A phenylalanine sits on one helix of our target, a DUF4188 domain-containing protein, with the aromatic side chains of a 64-residue minibinder gathered around it. Every structure and binding outcome here is a computer prediction, with nothing measured.

The target: MAENGEPIAVLLIGMRVNKWRSPQHWLPVFFAMPRMLRALRADPESGLLGYRILWGPWFGQVTVVQYWRRAGDIRAFSHAEDLTHRPAQDAFAARFGRSKGAVGIWHEMLSVRAGAYQCLYGDMPPIGIGAIRGLDPAMSRPDGVGYIKGEDPELAALIK

The starting binder: LISDKEAFGFFSFYISVALDTKGKKLIESKDGKRKFYVENNFDDVDEEKSKEAIERIKKALNED

The predicted pose of the binder on its target:
């Protein structure tokens, strides 16, 4: 029954503005997310498969859901030992220290073994893992699992 | 406004120290006003790397 999927790593990274009157501290963090993500997506060797940017639940909170080939690729990204990685980390650590808590940061990393995830897409196109890895052909219809094919041409176009 | 190098430093610092910190740690600034909590349930975390990661976090929390 279970056709194995490849393993996948999920990385959630978020920021929270704690001191709105200190934009010199939170604006750089806010712009760092899309810049890094664009750079990684342009690099086919990075291991980043895709991402989604989520706003909320409150104004000033942003979360990025990232899908990586495997957790080892995330480690390689964070631990690259060239001259630009460690000095950049140290410079940011100093900036984070000087912010005095004006911006909060969090993340969670999940390493998911092959076959240990499940997807459902009812009346919508696939997003996230389903968009990245595709739907299981044995379990999917041309219009995808769990959505109505007929009268929605946008959904029908997603099954190519 | 911010270079690719600066953006890289931002994300790689947090990921790096979190991956290298062993187990559950609460790291506080000297004045106790700032806190950094890490919970790493991955295996094979080197003790010396963990000590270094904790010191990097402490240093960051106490920067002026």
């Amino acid at each position: 029954m279970a056709e194995n999927g490849e393993p996948i790593a999920v990385l959630l990274i978020g920021m929270r503005v704690n001191k709105w009157r200190s934009p010199q501290h939170w604006l750089p963090v806010f712009f760092a997310m899309p810049r890094m993500l664009r750079a990684l997506r342009a690099d086919p060797e990075s291991g980043l498969l895709g991402y989604r940017i989520l706003w909320g639940p409150w104004f000033g909170q942003v979360t990025v859901v990232q899908y990586w080939r495997r957790a080892g690729d995330i480690r390689a990204f964070s631990h690259a030992e060239d001259l630009t990685h460690r000095p950049a980390q140290d410079a940011f650590a100093a900036r984070f220290g000087r912010s005095k808590g004006a911006v909060g940061i969090w993340h969670e990393m999940l390493s998911v073994r092959a076959g240990a995830y499940q997807c459902l897409y009812g009346d919508m196109p696939p997003i996230g893992i389903g968009a990245i890895r595709g739907l299981d052909p044995a379990m999917s219809r041309p219009d995808g699992v769990g959505y109505i094919k007929g009268e929605d041409p946008e959904l029908a176009a997603l099954i190519k | 406004l911010i270079s690719d190098k600066e953006a890289f430093g931002f994300f790689s610092f947090y990921i790096s120290v979190a991956l290298d910190t062993k187990g559950k740690k609460l790291i506080e600034s000297k004045d106790g006003k700032r806190k950094f909590y890490v919970e790493n349930n991955f295996d094979d975390v080197d003790e010396e790397k963990s000590k270094e990661a904790i010191e990097r976090i402490k240093k960051a929390l106490n920067e002026d």

That residue is target Phe92, part of a site where helices flank a few strands. The binder lays its first helix across this site, with its second helix alongside. Each round edits the parent sequence, the best design so far, and only edits that improve on it are carried forward.

## Round 1: Ala18Val and Leu61Phe

Would Ala18Val with Leu61Phe be a step backward? Yes, predicted binding worsens. Binder Ala18 grazes target His107, and binder Leu61 rests on target Phe96. Both replacements are bulkier, but the variant cannot be placed reliably on the target, so the cause is unclear.

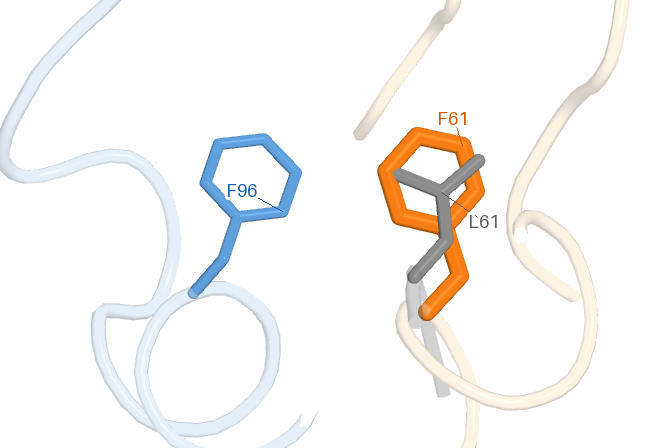
Leu61Phe near target Phe96, with the old side chain gray, the new one orange and the target blue. Only one of the repeated predictions is pictured each time, with dashes for its possible hydrogen bonds; the discussion ignores those that don't recur across predictions.

## Round 2: Ala7Pro and Leu19Asn

Should the Ala7Pro and Leu19Asn variant bind worse than the parent sequence? Yes, it is predicted to. Binder position 7 shifts from target Ala32 to Arg35, while Asn19 gains a hydrogen bond to target Ser78 but leaves His79 and Met109. Proline may strain the first helix, and asparagine gives up nonpolar packing, so either could be responsible.

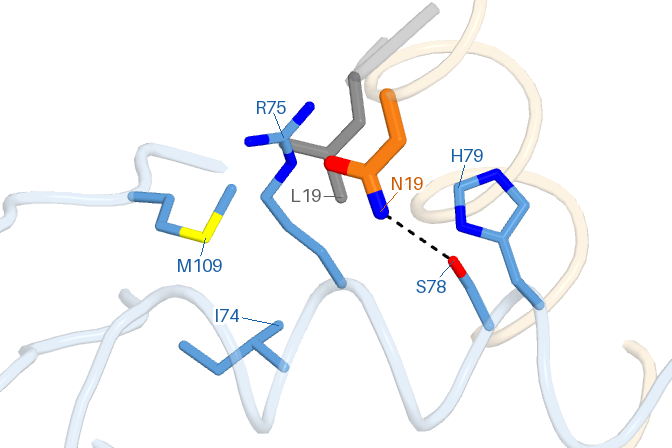
Leu19Asn among target Arg75, Ser78, His79 and Met109.

## Round 3: Phe10Met and Phe11Tyr

Which direction does binding move with Phe10Met and Phe11Tyr? Nowhere; the prediction stays flat. In the binder's first helix, Met10 keeps target Ala32 and Phe92 but trades Val29 and Ile105 for Pro28. Binder Tyr11 keeps target Ile13, Met33 and Met36. Both side chains remain large, which may be enough for this greasy patch.

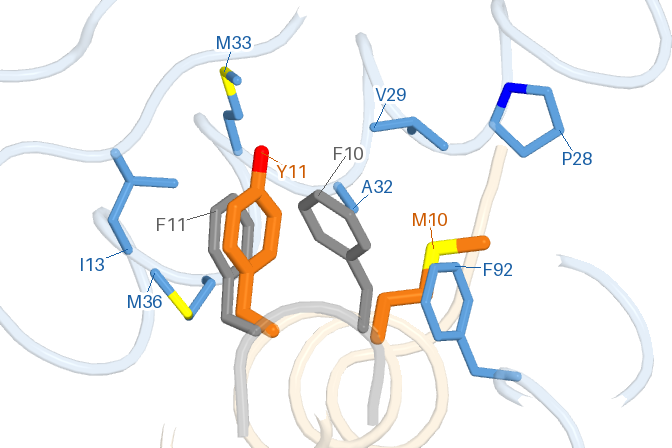
Phe10Met and Phe11Tyr with target Ile13, Ala32, Met33, Met36 and Phe92.

## Round 4: Lys5His and Arg56Gln

True or false: Lys5His with Arg56Gln would boost affinity. False; predicted affinity goes down. Arg56, on the binder's second helix, forms a salt bridge with target Asp90 and a hydrogen bond with Gln89, whereas Gln56 makes no lasting contact. Binder position 5 also loosens from target Ala88. Those losses may outweigh any relief from removing a positive charge beside target Arg86.

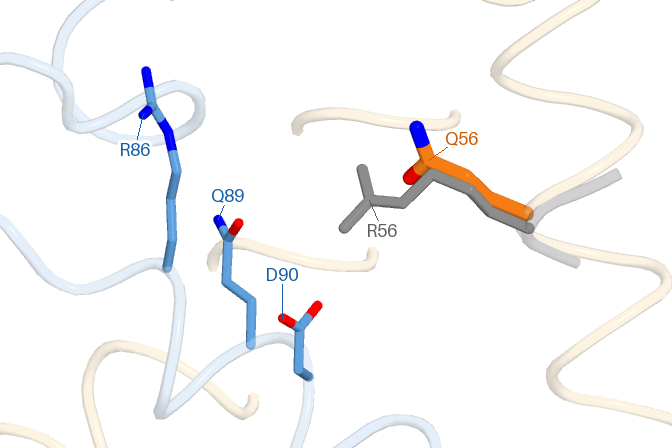
Arg56Gln beside target Arg86, Gln89 and Asp90.

## Round 5: Ala18Gly

Would Ala18Gly set the binder back? No, the prediction is more like standing still. Alanine and glycine alike only brush target His107 from the first helix. Some contacts slip elsewhere, but the methyl group seems to contribute little.

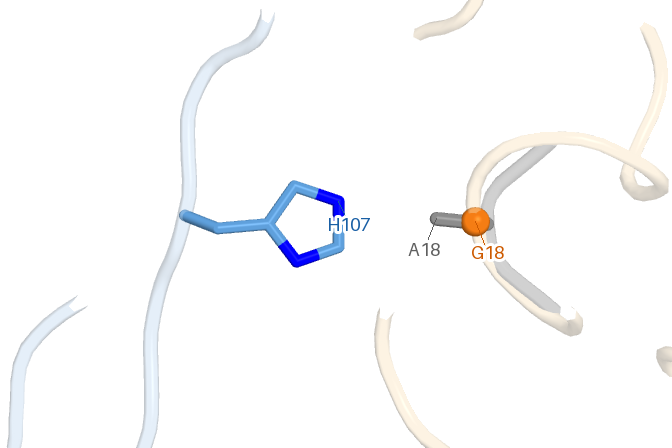
Ala18Gly next to target His107.

## Round 6: Ile2Leu and Arg34Asp

Should we expect weaker binding from Ile2Leu with Arg34Asp? Yes, it is modelled as worse than the parent sequence. Both are binder loop positions. Leu2 loses target Phe31, and Asp34 lacks arginine's hydrogen bonds to the backbone of target Phe96 and Gly97. Aspartate is short and cannot donate such bonds, though the two edits are not tested separately.

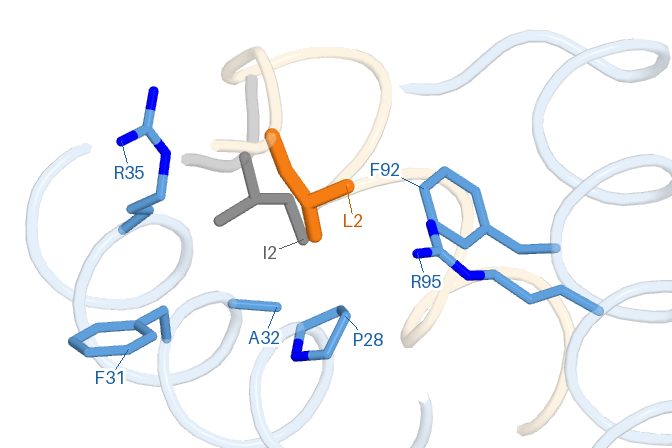
Ile2Leu near target Pro28, Phe31, Ala32 and Arg35.

## Round 7: Phe11Tyr and Glu63Ala

Where does binding go with Phe11Tyr and Glu63Ala? The computed result stays flat. Binder Tyr11 trades target Phe77 for Ala32 and hydrogen bonds to the backbone of Val29. With Ala63, the binder's tail loses its polar links to target Lys100. The effects could be small, or they could cancel.

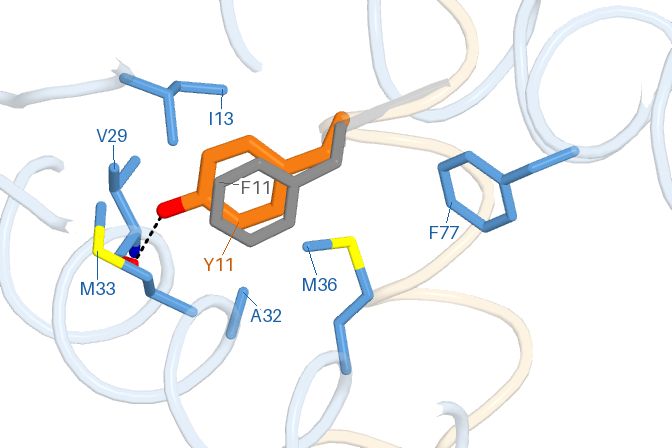
Phe11Tyr among target Ile13, Val29, Ala32, Met33, Met36 and Phe77.

## Round 8: Ala60Leu

True or false: Ala60Leu would raise affinity. False; predicted affinity stays level. From the second helix, leucine reaches beyond target Ala93 to Phe96 and Gly97. However, binder Leu61 and Arg34 both lose contacts with target Phe96, so the new packing may simply replace the old.

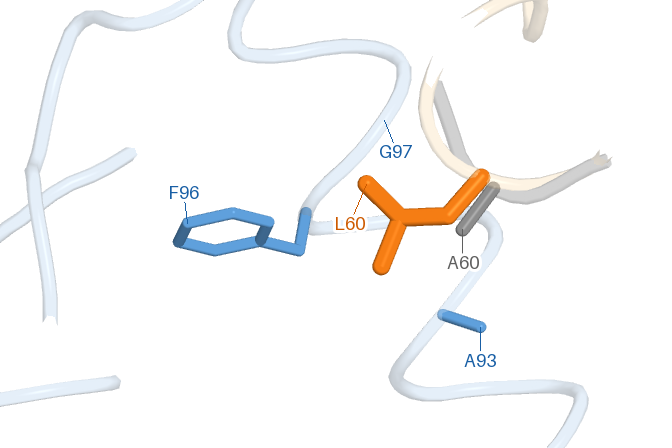
Ala60Leu with target Ala93, Phe96 and Gly97.

## Round 9: Ser3Lys and Ile15Gln

Would Ser3Lys with Ile15Gln lose ground? Yes, modelled binding worsens. Lys3, in the binder's opening loop, gains a backbone hydrogen bond to target Arg35. Binder Gln15 hydrogen bonds to target Ser78 and keeps Leu11, but loses Ile74. A polar amide may suit this largely nonpolar spot poorly, although Ser3Lys could share the blame.

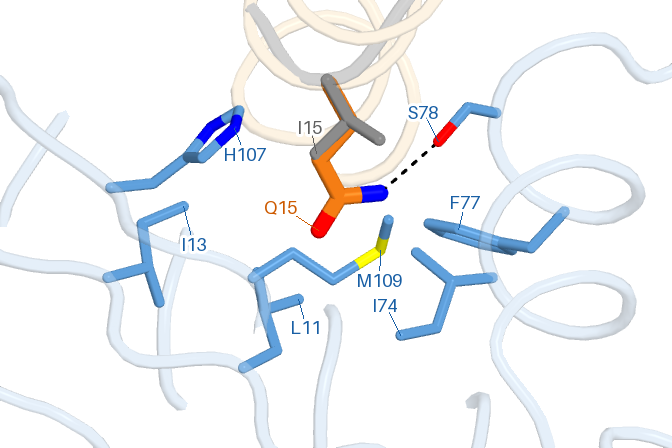
Ile15Gln among target Leu11, Ile74, Phe77 and Ser78.

## Round 10: Ala18Gly and Asp20Leu

Should the Ala18Gly and Asp20Leu variant bind worse than the parent sequence? No, it is predicted to bind better, and both edits are carried forward.

At the end of the first helix, binder Asp20 holds target Arg75 by a salt bridge and His79 by a hydrogen bond. Leu20 gives these up and merely skims target Ala80 and Glu81, while Gly18 has no stable partner. Meanwhile, binder Ser12 and Ser16 gain hydrogen bonds to the backbone of target Ser78, and binder Phe8 meets target His79. Ala18Gly alone makes little difference, which points to Asp20Leu or the combination. Perhaps releasing the aspartate lets the helix settle more comfortably.

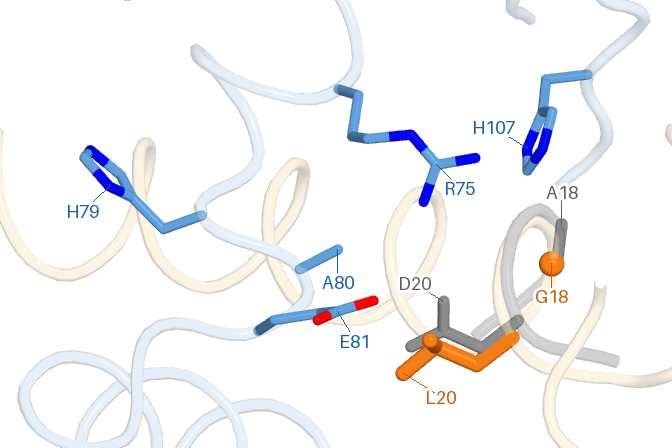
Asp20Leu and Ala18Gly with target Arg75, His79, Ala80, Glu81 and His107.

## Round 11: Glu6Tyr and Leu20Lys

Which way does binding move with Glu6Tyr and Leu20Lys? Downward, in the prediction. In the new parent sequence, binder Glu6 forms a salt bridge with target Arg95. Tyr6 instead lies against target Pro28, Ala32, Phe92 and Arg95, while Lys20 finds no lasting contact. The lost charge pair may matter more than the added packing, but the lysine could also be at fault.

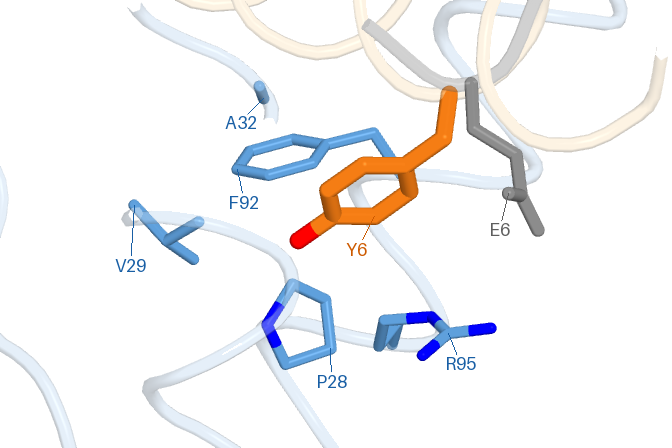
Glu6Tyr near target Pro28, Ala32, Phe92 and Arg95.

## Round 12: Ile15Val

True or false: Ile15Val would tighten binding. False; computed affinity falls. Binder Ile15 touches target Ile74, Phe77 and Ser78, while valine retains only Ser78. Taken with round 9, this suggests the position needs reach as well as nonpolar character.

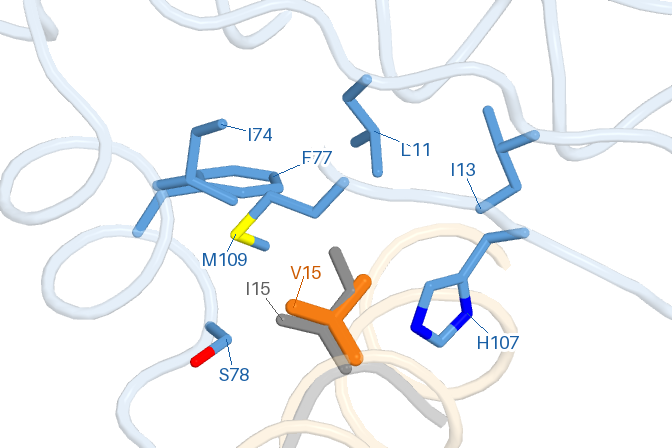
Ile15Val beside target Ile74, Phe77 and Ser78.

## Round 13: Lys49Leu

Would Lys49Leu be a step backward? No, predicted binding stands about still. The binder's second helix loses a salt bridge to target Glu81, and leucine only grazes target Arg86. That charge pair appears dispensable, perhaps because water competes for both charges.

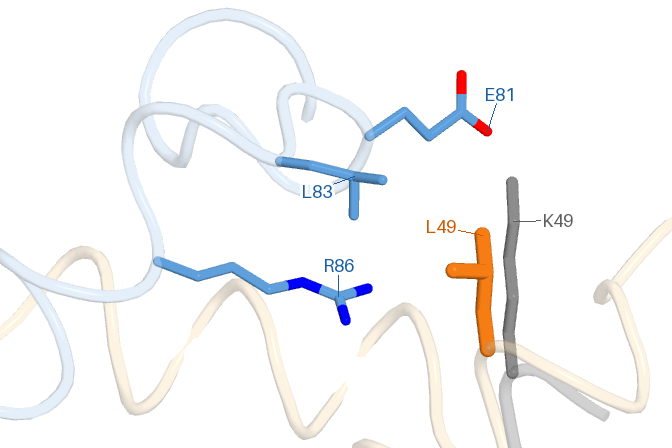
Lys49Leu near target Glu81, Leu83 and Arg86.

## Round 14: Asp4Ser

Should the Asp4Ser variant bind less well than the parent sequence? Yes, it is expected to. Asp4, at the start of the binder's first helix, forms a salt bridge with target Arg35, which neutral serine hardly reaches. Unlike the previous charge pair, this one seems to help hold the binder in place.

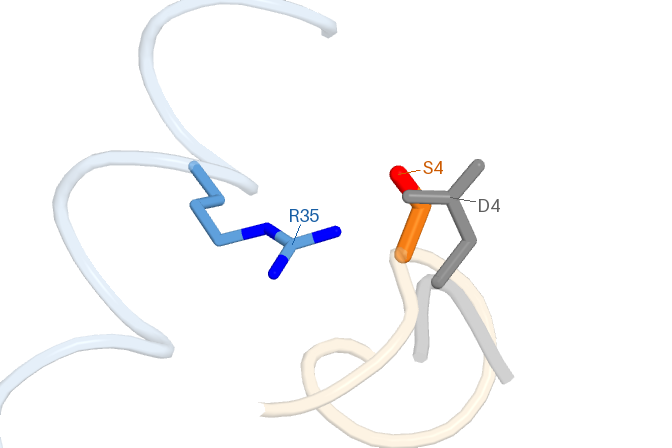
Asp4Ser facing target Arg35.

## Round 15: Tyr14Asn

In which direction does Tyr14Asn take binding? Upward, by a large predicted margin, and the edit joins the parent sequence.

Binder Tyr14, in the first helix, lies against target Phe92, Phe96 and Ile105. Asn14 keeps Ile105, adds target Ile13, and hydrogen bonds to target His107 and the backbone of Trp106. Its own backbone bonds to His107 too, and binder Phe10 now reaches target Ile13 and Met33. The small amide plausibly satisfies polar groups on the target's strand while letting the helix sit deeper.

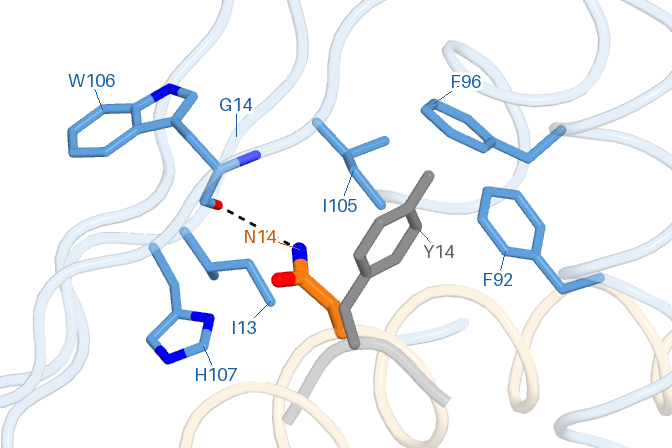
Tyr14Asn among target Ile13, Phe92, Phe96, Ile105, Trp106 and His107.

## Round 16: Phe13Gln

True or false: Phe13Gln would boost affinity. False; predicted affinity drops sharply. Glutamine keeps target Gln89, Phe92 and Ala93 but loses Ile105, and neighbouring binder Asn14 loses its bond to the backbone of target Trp106. The ring seems to bridge the target's helix and strand, perhaps steadying the asparagine.

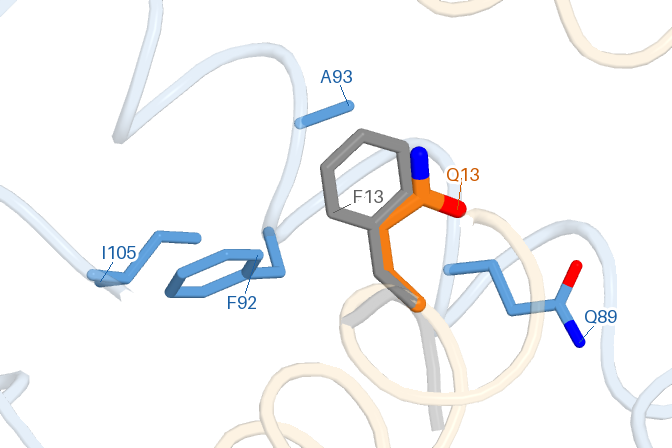
Phe13Gln with target Gln89, Phe92, Ala93 and Ile105.

## Round 17: Phe36Trp

Would Phe36Trp be a setback? Yes, computed binding worsens. From a binder strand, tryptophan keeps target Phe96 and extends to Ile105, but binder Phe13 loses its own contact with Ile105. The larger ring may crowd out a more useful interaction.

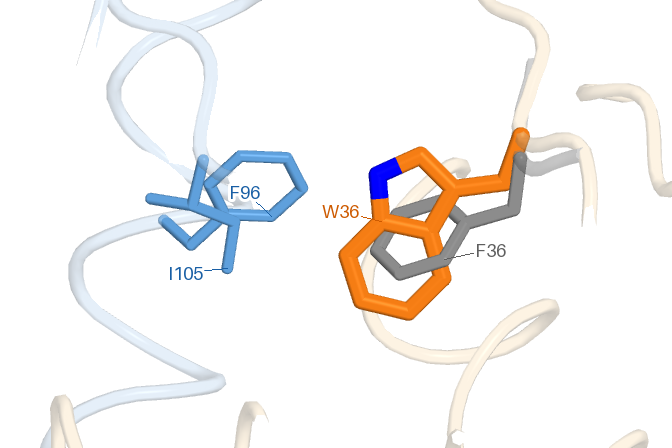
Phe36Trp beside target Phe96 and Ile105.

## Round 18: Ser12His

Should the Ser12His variant bind worse than the parent sequence? Yes, the prediction is worse. Binder Ser12 hydrogen bonds to target Gln89 and the backbone of Ser78. Histidine touches both residues but bonds to neither, and binder Phe8 loses target Phe77 and His79. The space probably suits a small polar group.

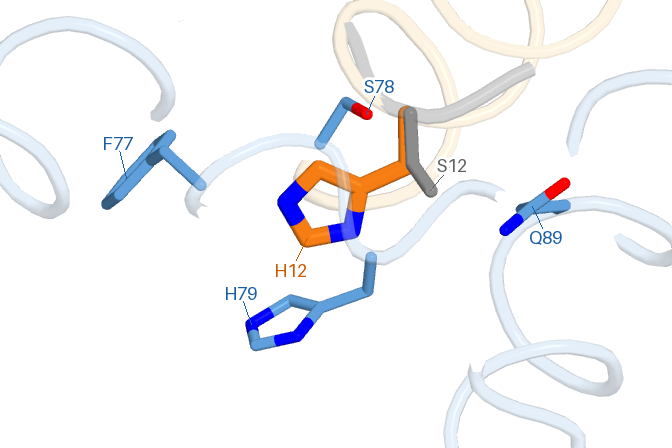
Ser12His among target Phe77, Ser78, His79 and Gln89.

## What this target wants

The best design comes from round 15. It carries Tyr14Asn, Ala18Gly and Asp20Leu, and is predicted to bind far better than the start, with a confidently modelled interface.

Its sequence: LISDKEAFGFFSFNISVGLLTKGKKLIESKDGKRKFYVENNFDDVDEEKSKEAIERIKKALNED

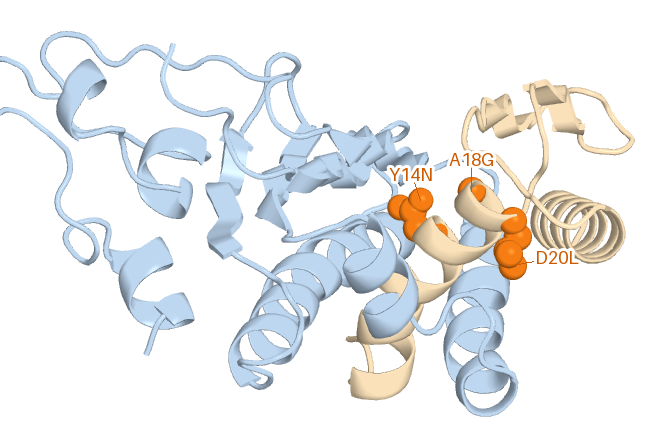
The final complex, with the target pale blue, the binder pale orange and the side chains that differ from the start as orange spheres.

The predictions favor an interface carried by the binder's first helix. Large, mostly nonpolar side chains at binder positions 10 and 11 cover the patch around target Ile13 and Met36, with methionine and tyrosine tolerated there, respectively. Binder Phe13 spans target Phe92 and Ile105, and isoleucine does better than valine at position 15.

Within that packing, they favor small hydrogen bonding residues: above all binder Asn14, facing target Trp106 and His107, and also Ser12, between target Ser78 and Gln89. Binder Asp4 is worth keeping opposite target Arg35. Binder Glu6, Arg34 and Arg56 may be useful too, though that evidence comes only from paired edits. The salt bridges from binder positions 20 and 49 look expendable.

The predictions argue against glutamine at binder position 13, a shorter side chain at 15, losing the charge at 4, and extra bulk at 12 or 36, where a bigger residue appears to cost its neighbours their contacts.